# Reading a minibinder interface on a plant Gnk2-homologous domain

Our target is a Gnk2-homologous domain from cysteine-rich receptor-like protein kinase 29 of Arabidopsis thaliana. The site is a face of beta strands and neighboring loops, where aromatic and aliphatic side chains lie among several arginines.

Here is the target: FDPDFNCVDRGNFTANSTFAGNLNRLVSSLSSLKSQAYGFYNLSSGDSSGERAYAIGLCRREVKRDDCVSCIQTAARNLTKQCPLTKQAVVWYTHCMFRYSNRTI

And here is the starting design, a helical minibinder of 82 residues: QSLEELLKFFDLENLEGYISYILNNKITVEELEKKIIKNPYFPSDKASKKTKRIQKEWAEDFRLILRVVKKLMEEREKEKNQ

The two are predicted to dock like this:
Amino acid sequence: FDPDFNCVDRGNFTANSTFAGNLNRLVSSLSSLKSQAYGFYNLSSGDSSGERAYAIGLCRREVKRDDCVSCIQTAARNLTKQCPLTKQAVVWYTHCMFRYSNRTI
Amino acid sequence: QSLEELLKFFDLENLEGYISYILNNKITVEELEKKIIKNPYFPSDKASKKTKRIQKEWAEDFRLILRVVKKLMEEREKEKNQ
């Protein structure tokens, strides 16, 4: 598949920032998506800090649970690689999308 | 057709995710549509033909899901009034 990345020009964060840690924790938490209602995911990380990371993951209607979870996990990892140190970014795959932000979505 | 017939083509667990989000955030179905489809991060008119096609397909799928979600929420509200 041929994903469409958008590294939003809303500023950058530093690698050792609190936001960087919260975003990494959010992306790592995607391994637990199997235990939720699938197809639409609303996530955040940073409960003890002021620099929260927010995310939405979404799958197309016909996509099965395991494929949806796998797609979102892949999308999130590739998005942070393609848009390094970017505060807001989004990617569309054929079967899923993933979006993160430093602001409430 | 009836809501029951429509639900045969959807996964109820998937629909519950949307309903829960809408209720917890106290927004409308229309507001959720705007958050996902009509946001400033959607590909611009300068996007490739492939990207624009994907965006259109996503919008169609998402609108269909939201239509079913709205009907289901309306039906559940009627049941509460009984």

Everything we say about binding, structures and outcomes alike, comes from computation rather than measurement. Each candidate adds substitutions to the best design so far, the incumbent, and is compared with it. Substitutions are always in the binder.

## The strand face and its rim

We begin with Y41M and P43L, in a binder loop. Tyr41 rests against target Val8 and Arg99 and hydrogen-bonds to Gln88, while Pro43 has no regular partner. The pair is predicted to be neutral, so the starting design remains the incumbent. Met41 keeps only Val8, and Leu43 finds no partner, suggesting that the tyrosine's hydrogen bond is dispensable.

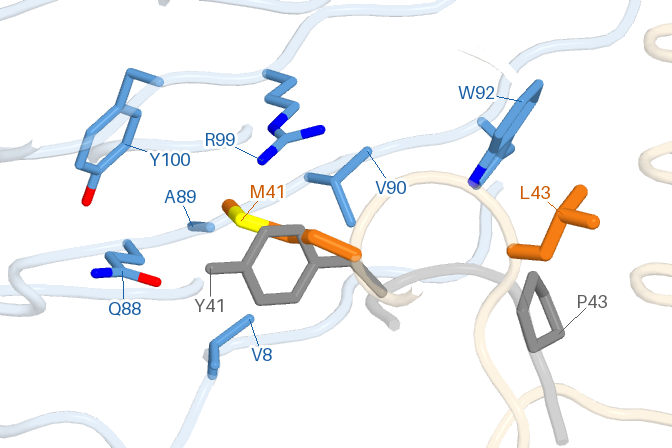
Y41M and P43L, with old side chains in gray, new ones in orange, and target residues including Val8, Gln88 and Arg99 in blue. Dashes in these pictures mark polar contacts in a single prediction; the text goes by what most predictions agree on, which may be fewer bonds.

Next come L32D and E57R. Leu32, in binder helix 3, lies against target Phe40; Glu57, in helix 4, forms a salt bridge with target Arg60. The calculation strongly disfavors this candidate and cannot place it reliably. A carboxylate beside an aromatic ring, or an arginine facing another arginine, could be responsible.

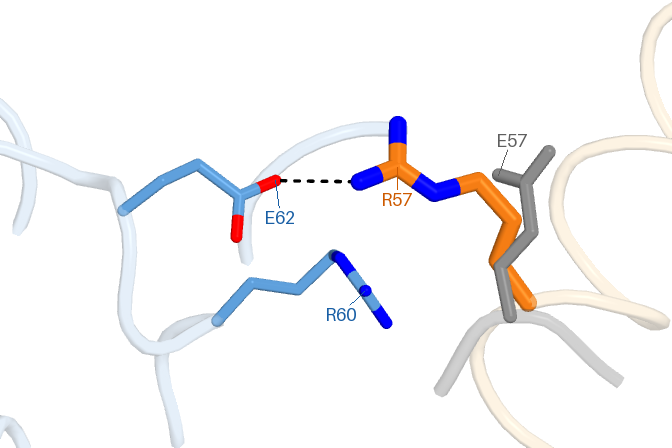
E57R beside target Arg60 and Glu62.

L32P and F62L change that same Phe40 partner and a helix 4 ring touching target Leu58. This candidate is predicted to bind more weakly. The binder shifts, Pro32 loses contact, and Leu62 only grazes target Leu58 and Trp92. Proline may disturb the helix, and the smaller leucine may cover the strands less well.

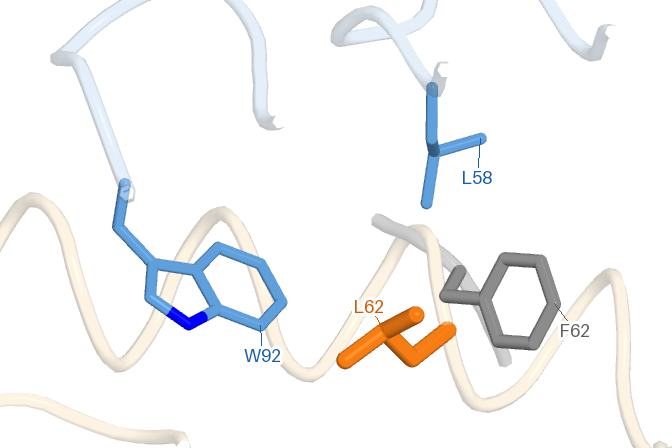
F62L with target Leu58 and Trp92.

Now take K35W and Y41E. Lys35, in helix 3, touches target Ile105 and hydrogen-bonds to its backbone; Tyr41 meets target Val8, Gln88 and Arg99. The combination is predicted to be deleterious. Trp35 contacts target Ile56 and Ile105, and Glu41 pairs with Arg99, but these gains apparently do not repay what is given up.

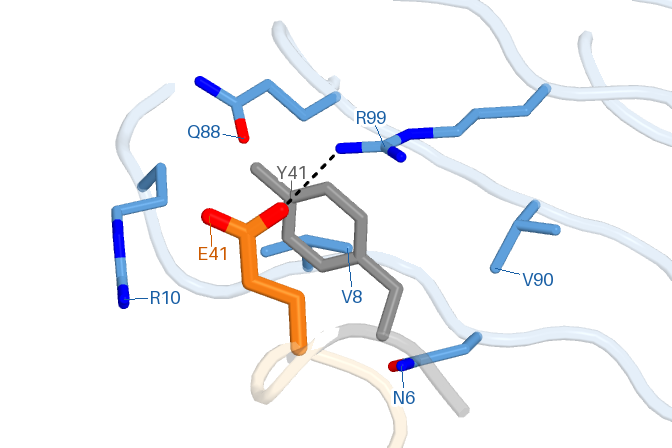
Y41E among target Val8, Gln88 and Arg99.

## Around target Arg60 and Phe40

Consider Y18I, T51H and W58D. Tyr18, in helix 2, touches target Phe40, and Thr51, in helix 4, touches target Asp4. Binder Trp58 sits in a pocket formed by target Leu58, Cys59, Arg60, Trp92, His95, Cys96 and Met97. Predicted binding is far weaker, and no trustworthy complex emerges. Putting a small charged group into that largely nonpolar pocket is the likeliest cause, though the other substitutions may contribute.

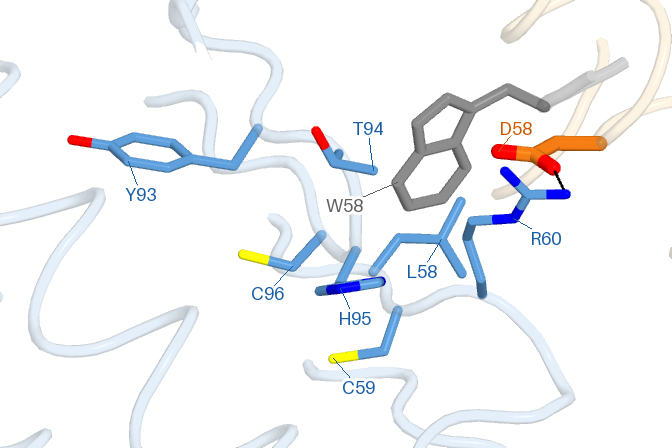
W58D with target Leu58, Arg60, His95 and Cys96.

E57G and L64F alter helix 4, where Glu57 pairs with target Arg60 and Leu64 leans on target Arg61. The calculation shows no preference. Gly57 hardly reaches Arg60, while Phe64 maintains the Arg61 contact. That salt bridge seems expendable here, although a new hydrogen bond from binder Gln55 to target Asp4 may compensate.

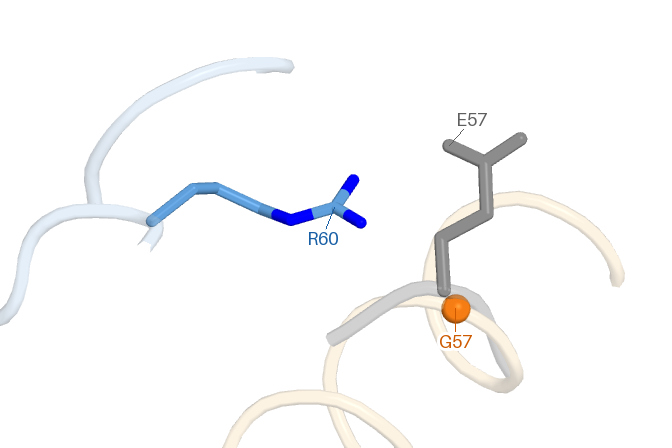
E57G next to target Arg60.

With Y18H and F42M, we replace binder rings touching target Phe40 and Trp92, respectively. Predicted binding is essentially unchanged. His18 meets target Gly39 and Phe40, and Met42 still reaches Trp92 from its loop, so each replacement plausibly does its predecessor's job.

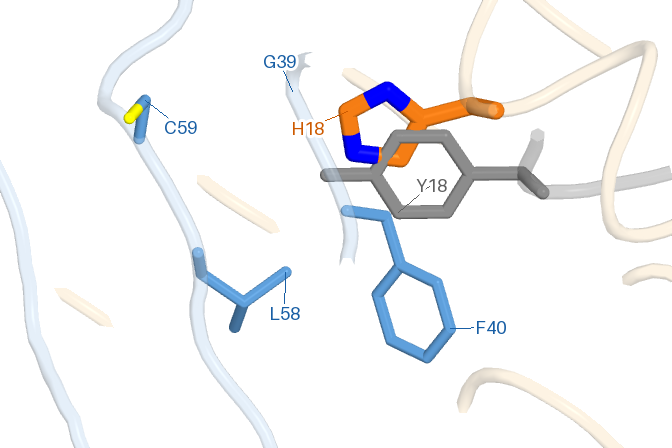
Y18H near target Gly39 and Phe40.

Y18L and F42L replace those same rings, joined by G17S, where glycine just brushes target Ala37. This candidate is disfavored by the calculation. Leu18 retains target Phe40 and Ser17 makes only glancing contacts, but Leu42 leaves Trp92 and merely skims target Asn6. Losing that nonpolar contact may matter, as may hydrogen bonds lost elsewhere.

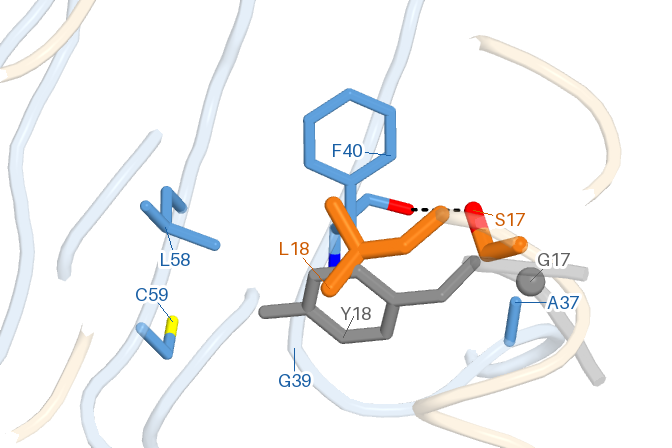
Y18L and G17S with target Ala37, Gly39 and Phe40.

The next candidate combines Y21L, K50Y and E57W. Tyr21, in helix 2, covers target Phe40 and Asn42; in helix 4, Lys50 grazes target Asp2 and Glu57 pairs with Arg60. The set is predicted to be strongly deleterious. With no dependable model of the complex, we can only suspect reduced coverage of Phe40 or crowding by the new rings.

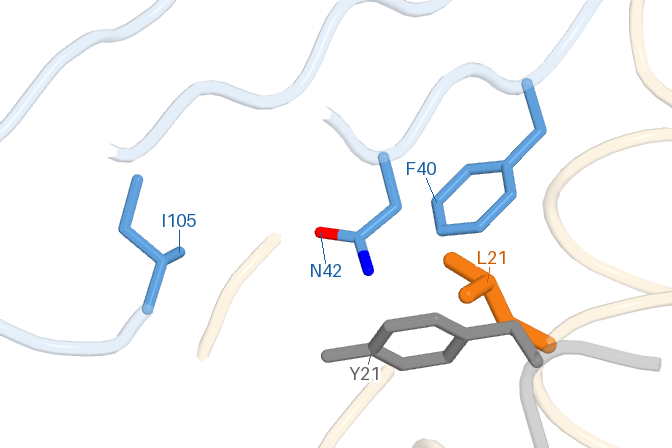
Y21L, laid onto the earlier design's pose, with target Phe40, Asn42 and Ile105.

## The target's arginine loop and the periphery

K50A, D61F and I65M all fall in helix 4. Lys50 lies near target Asp2, Asp61 forms a salt bridge with target Arg60, and Ile65 touches target Arg61. The prediction is weaker binding. Ala50 reaches target Phe1 and Phe61 lies along Arg60, but Met65 disengages. A ring may be a poor exchange for an acid beside these arginines, though that substitution is not tested alone.

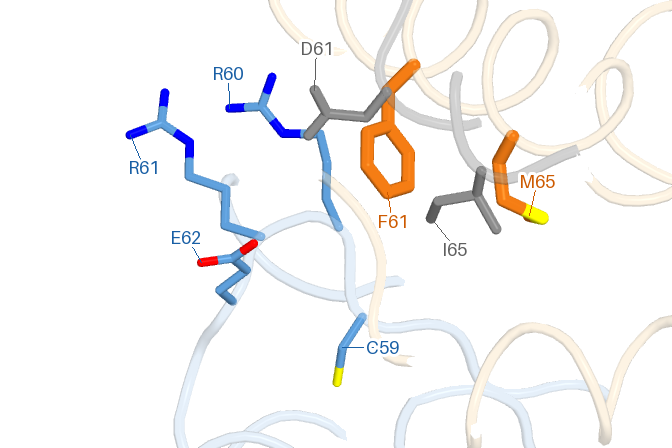
D61F and I65M beside target Arg60, Arg61 and Glu62.

What about D11G with D61E? Binder Asp11, in a loop, touches and hydrogen-bonds to target Tyr38, while Asp61 pairs with Arg60. Together they are predicted to be neutral. Gly11 lets go, whereas Glu61 keeps the salt bridge and bonds to the backbone of target Arg61, close to the like charge of target Glu62. Gains and losses may cancel.

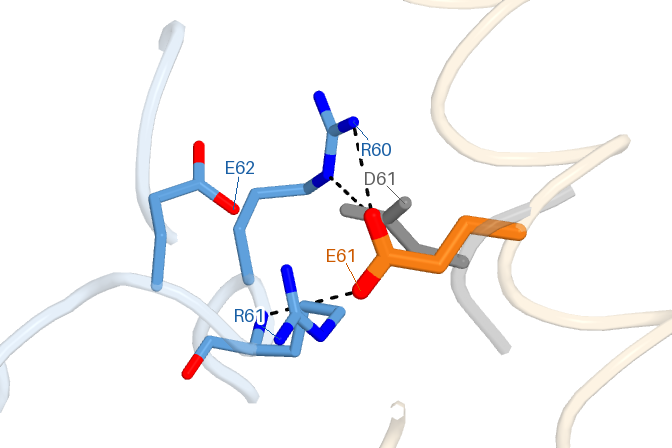
D61E with target Arg60, Arg61 and Glu62.

Y41I and K50W revisit the tyrosine beside target Val8, Gln88 and Arg99, and the lysine near Asp2. The calculation neither favors nor disfavors them. Ile41 retains Arg99, and Trp50 only skirts target Trp92, Tyr93 and Thr94. Again, a nonpolar side chain appears sufficient at binder position 41.

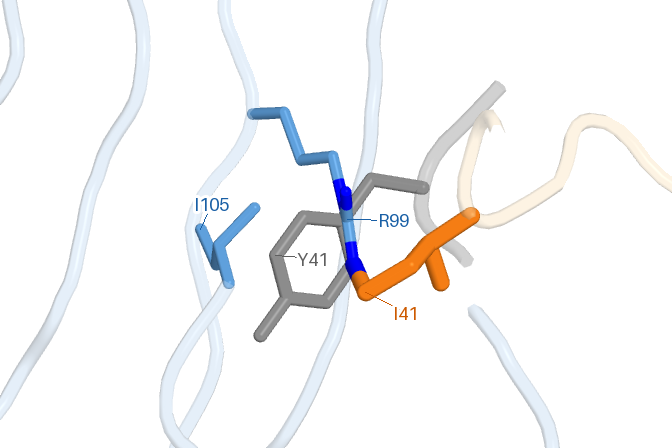
Y41I with target Arg99 and Ile105, the old binder laid onto the new pose.

Now we have D11F, E13T and L64S. Asp11 bonds to target Tyr38, Glu13 in helix 2 forms a salt bridge with target Arg65, and Leu64 touches target Arg61. This candidate is predicted to bind far more weakly, and its placement is uncertain. Since an earlier candidate tolerates losing Asp11, suspicion falls on phenylalanine's bulk, the missing salt bridge or serine's reduced packing.

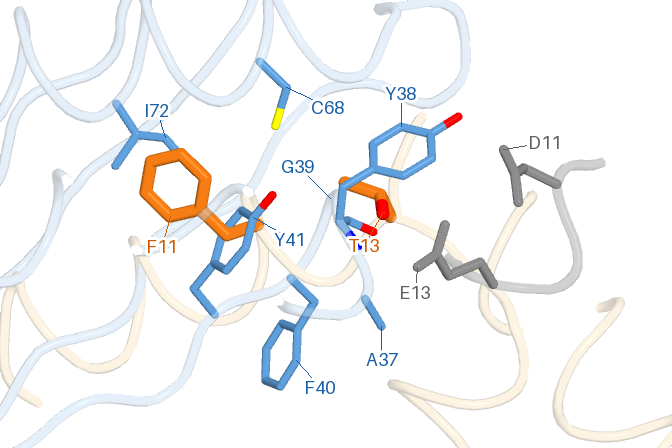
E13T and D11F, laid onto the earlier design's pose, near target Ala37, Tyr38 and Gly39.

F10D and E57I replace a binder loop ring resting on target Arg61 and the glutamate paired with Arg60. The calculation disfavors the pair. Asp10 finds no lasting partner, Ile57 scarcely meets Arg60, and binder Asp11 leaves target Tyr38. Although binder Phe9 takes up contact with Arg61, the loop may be less well seated.

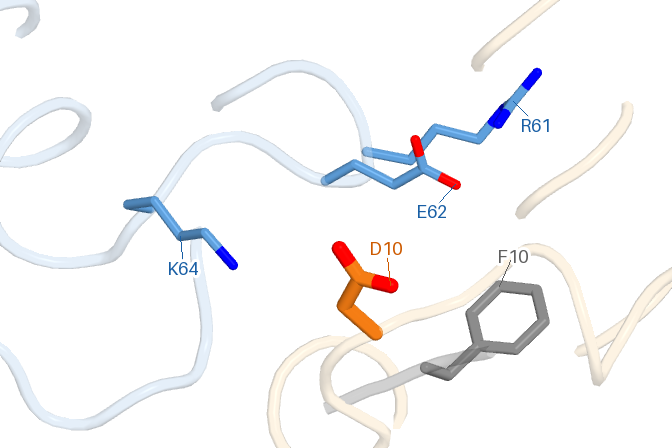
F10D near target Arg61, Glu62 and Lys64.

## Target Tyr38 and the Trp92 pocket

We turn to N14Y and W58F. Asn14, in helix 2, touches target Tyr38 and bonds to its backbone; Trp58 occupies the pocket. This candidate is predicted to bind more tightly and becomes the incumbent, carrying both substitutions forward. Tyr14 spans target Tyr38, Gly39 and Arg61 and hydrogen-bonds to the Cys59 backbone, while Phe58 preserves the pocket contacts. Tyrosine's reach across two target loops is a plausible explanation, but the substitutions arrive together.

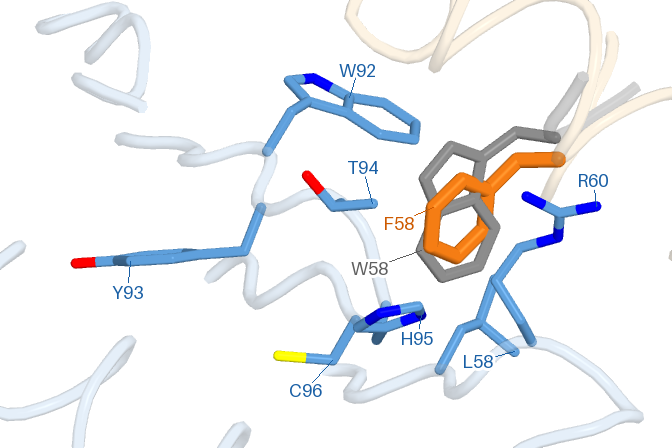
W58F among target Leu58, Arg60, Trp92 and His95.

On that background come Y14S, F58W and D61N. Tyr14 bridges those loops, Phe58 fills the pocket, and Asp61 now pairs with both target Arg60 and Arg61. The trio is predicted to be deleterious. Ser14 reaches only Tyr38, and Asn61 touches Arg60 without a salt bridge. Trp58 adds a hydrogen bond to the target's Tyr93 backbone, apparently too little to compensate.

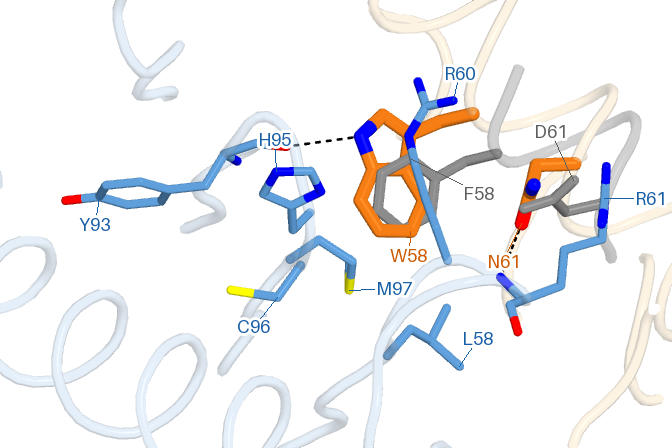
F58W and D61N with target Leu58, Arg60, Arg61 and Tyr93.

Y14S and F58W then change the same loop-bridging and pocket residues, leaving Asp61 intact. Predicted binding is again weaker than the incumbent's, so the decline does not require D61N. Ser14 is once more confined to target Tyr38 while Trp58 holds the pocket, which points toward the missing tyrosine without isolating it.

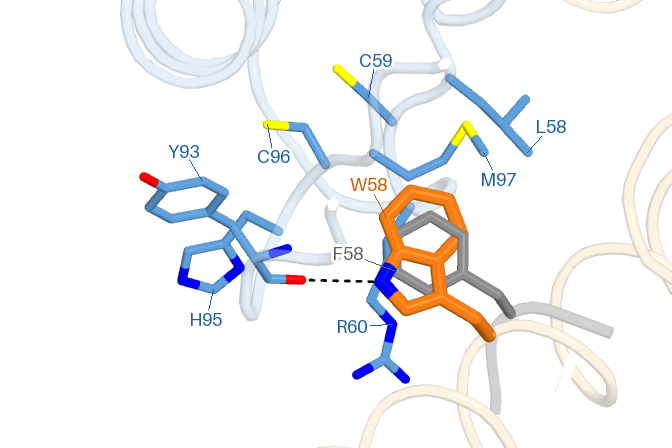
F58W with target Leu58, Tyr93, His95 and Met97.

Now consider I19V, P40I and F58W. Neither Ile19 in helix 2 nor Pro40 in helix 3 consistently touches the target; Phe58 sits in the pocket. The calculation strongly favors this candidate, making it the incumbent. The binder shifts, Ile40 settles against target Leu58 and Trp92, Trp58 fills the pocket, and Val19 stays out of contact. Binder Ile36 moves from target Ile56 to Leu58, and binder Asp11 gains a salt bridge with target Lys64. A broader hydrophobic patch may explain the gain, though no substitution can claim it alone.

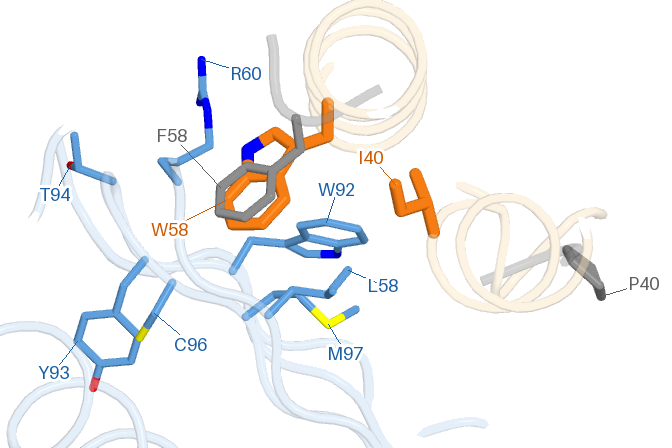
F58W and P40I with target Leu58, Arg60, Trp92 and Met97.

## The interface as a whole

That incumbent is the best design overall, predicted to bind far more tightly than the start. It carries N14Y, I19V and P40I, with position 58 back at tryptophan.

Its sequence is: QSLEELLKFFDLEYLEGYVSYILNNKITVEELEKKIIKNIYFPSDKASKKTKRIQKEWAEDFRLILRVVKKLMEEREKEKNQ

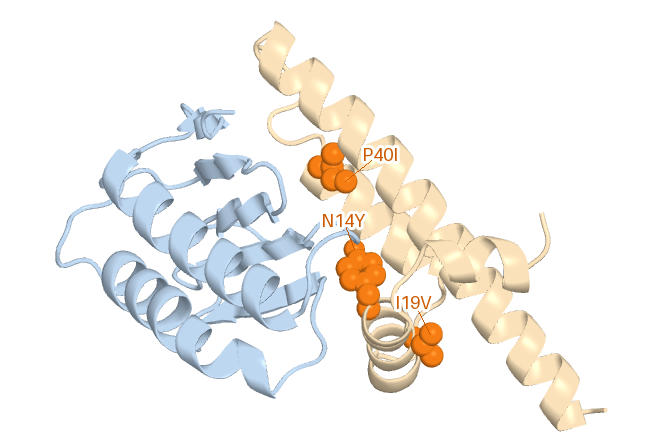
The final complex, with the target pale blue, the binder pale orange, and side chains that differ from the start as orange spheres.

So what does this target want? The predictions favor an aromatic residue, tryptophan or phenylalanine, at binder position 58, with Ile36, Ile40 and Phe62 covering target Leu58 nearby. They favor designs with tyrosine at position 14, long enough to link the target's Tyr38 loop to its Cys59 backbone. Around target Phe40, the favored design places rings at binder positions 18 and 21 and leucine at 32.

At the charged rim, binder Glu13 and Asp61 supply acids for the target's arginines, while Phe10 and Ile65 lie along target Arg61. Binder positions 11, 41 and 57 seem more forgiving, though only some replacements appear in neutral candidates.

The warnings all come from combined substitutions. The predictions favor keeping charge out of binder positions 32 and 58, avoiding proline at 32, and not trading the larger side chains at 10, 14 or 64 for small polar ones.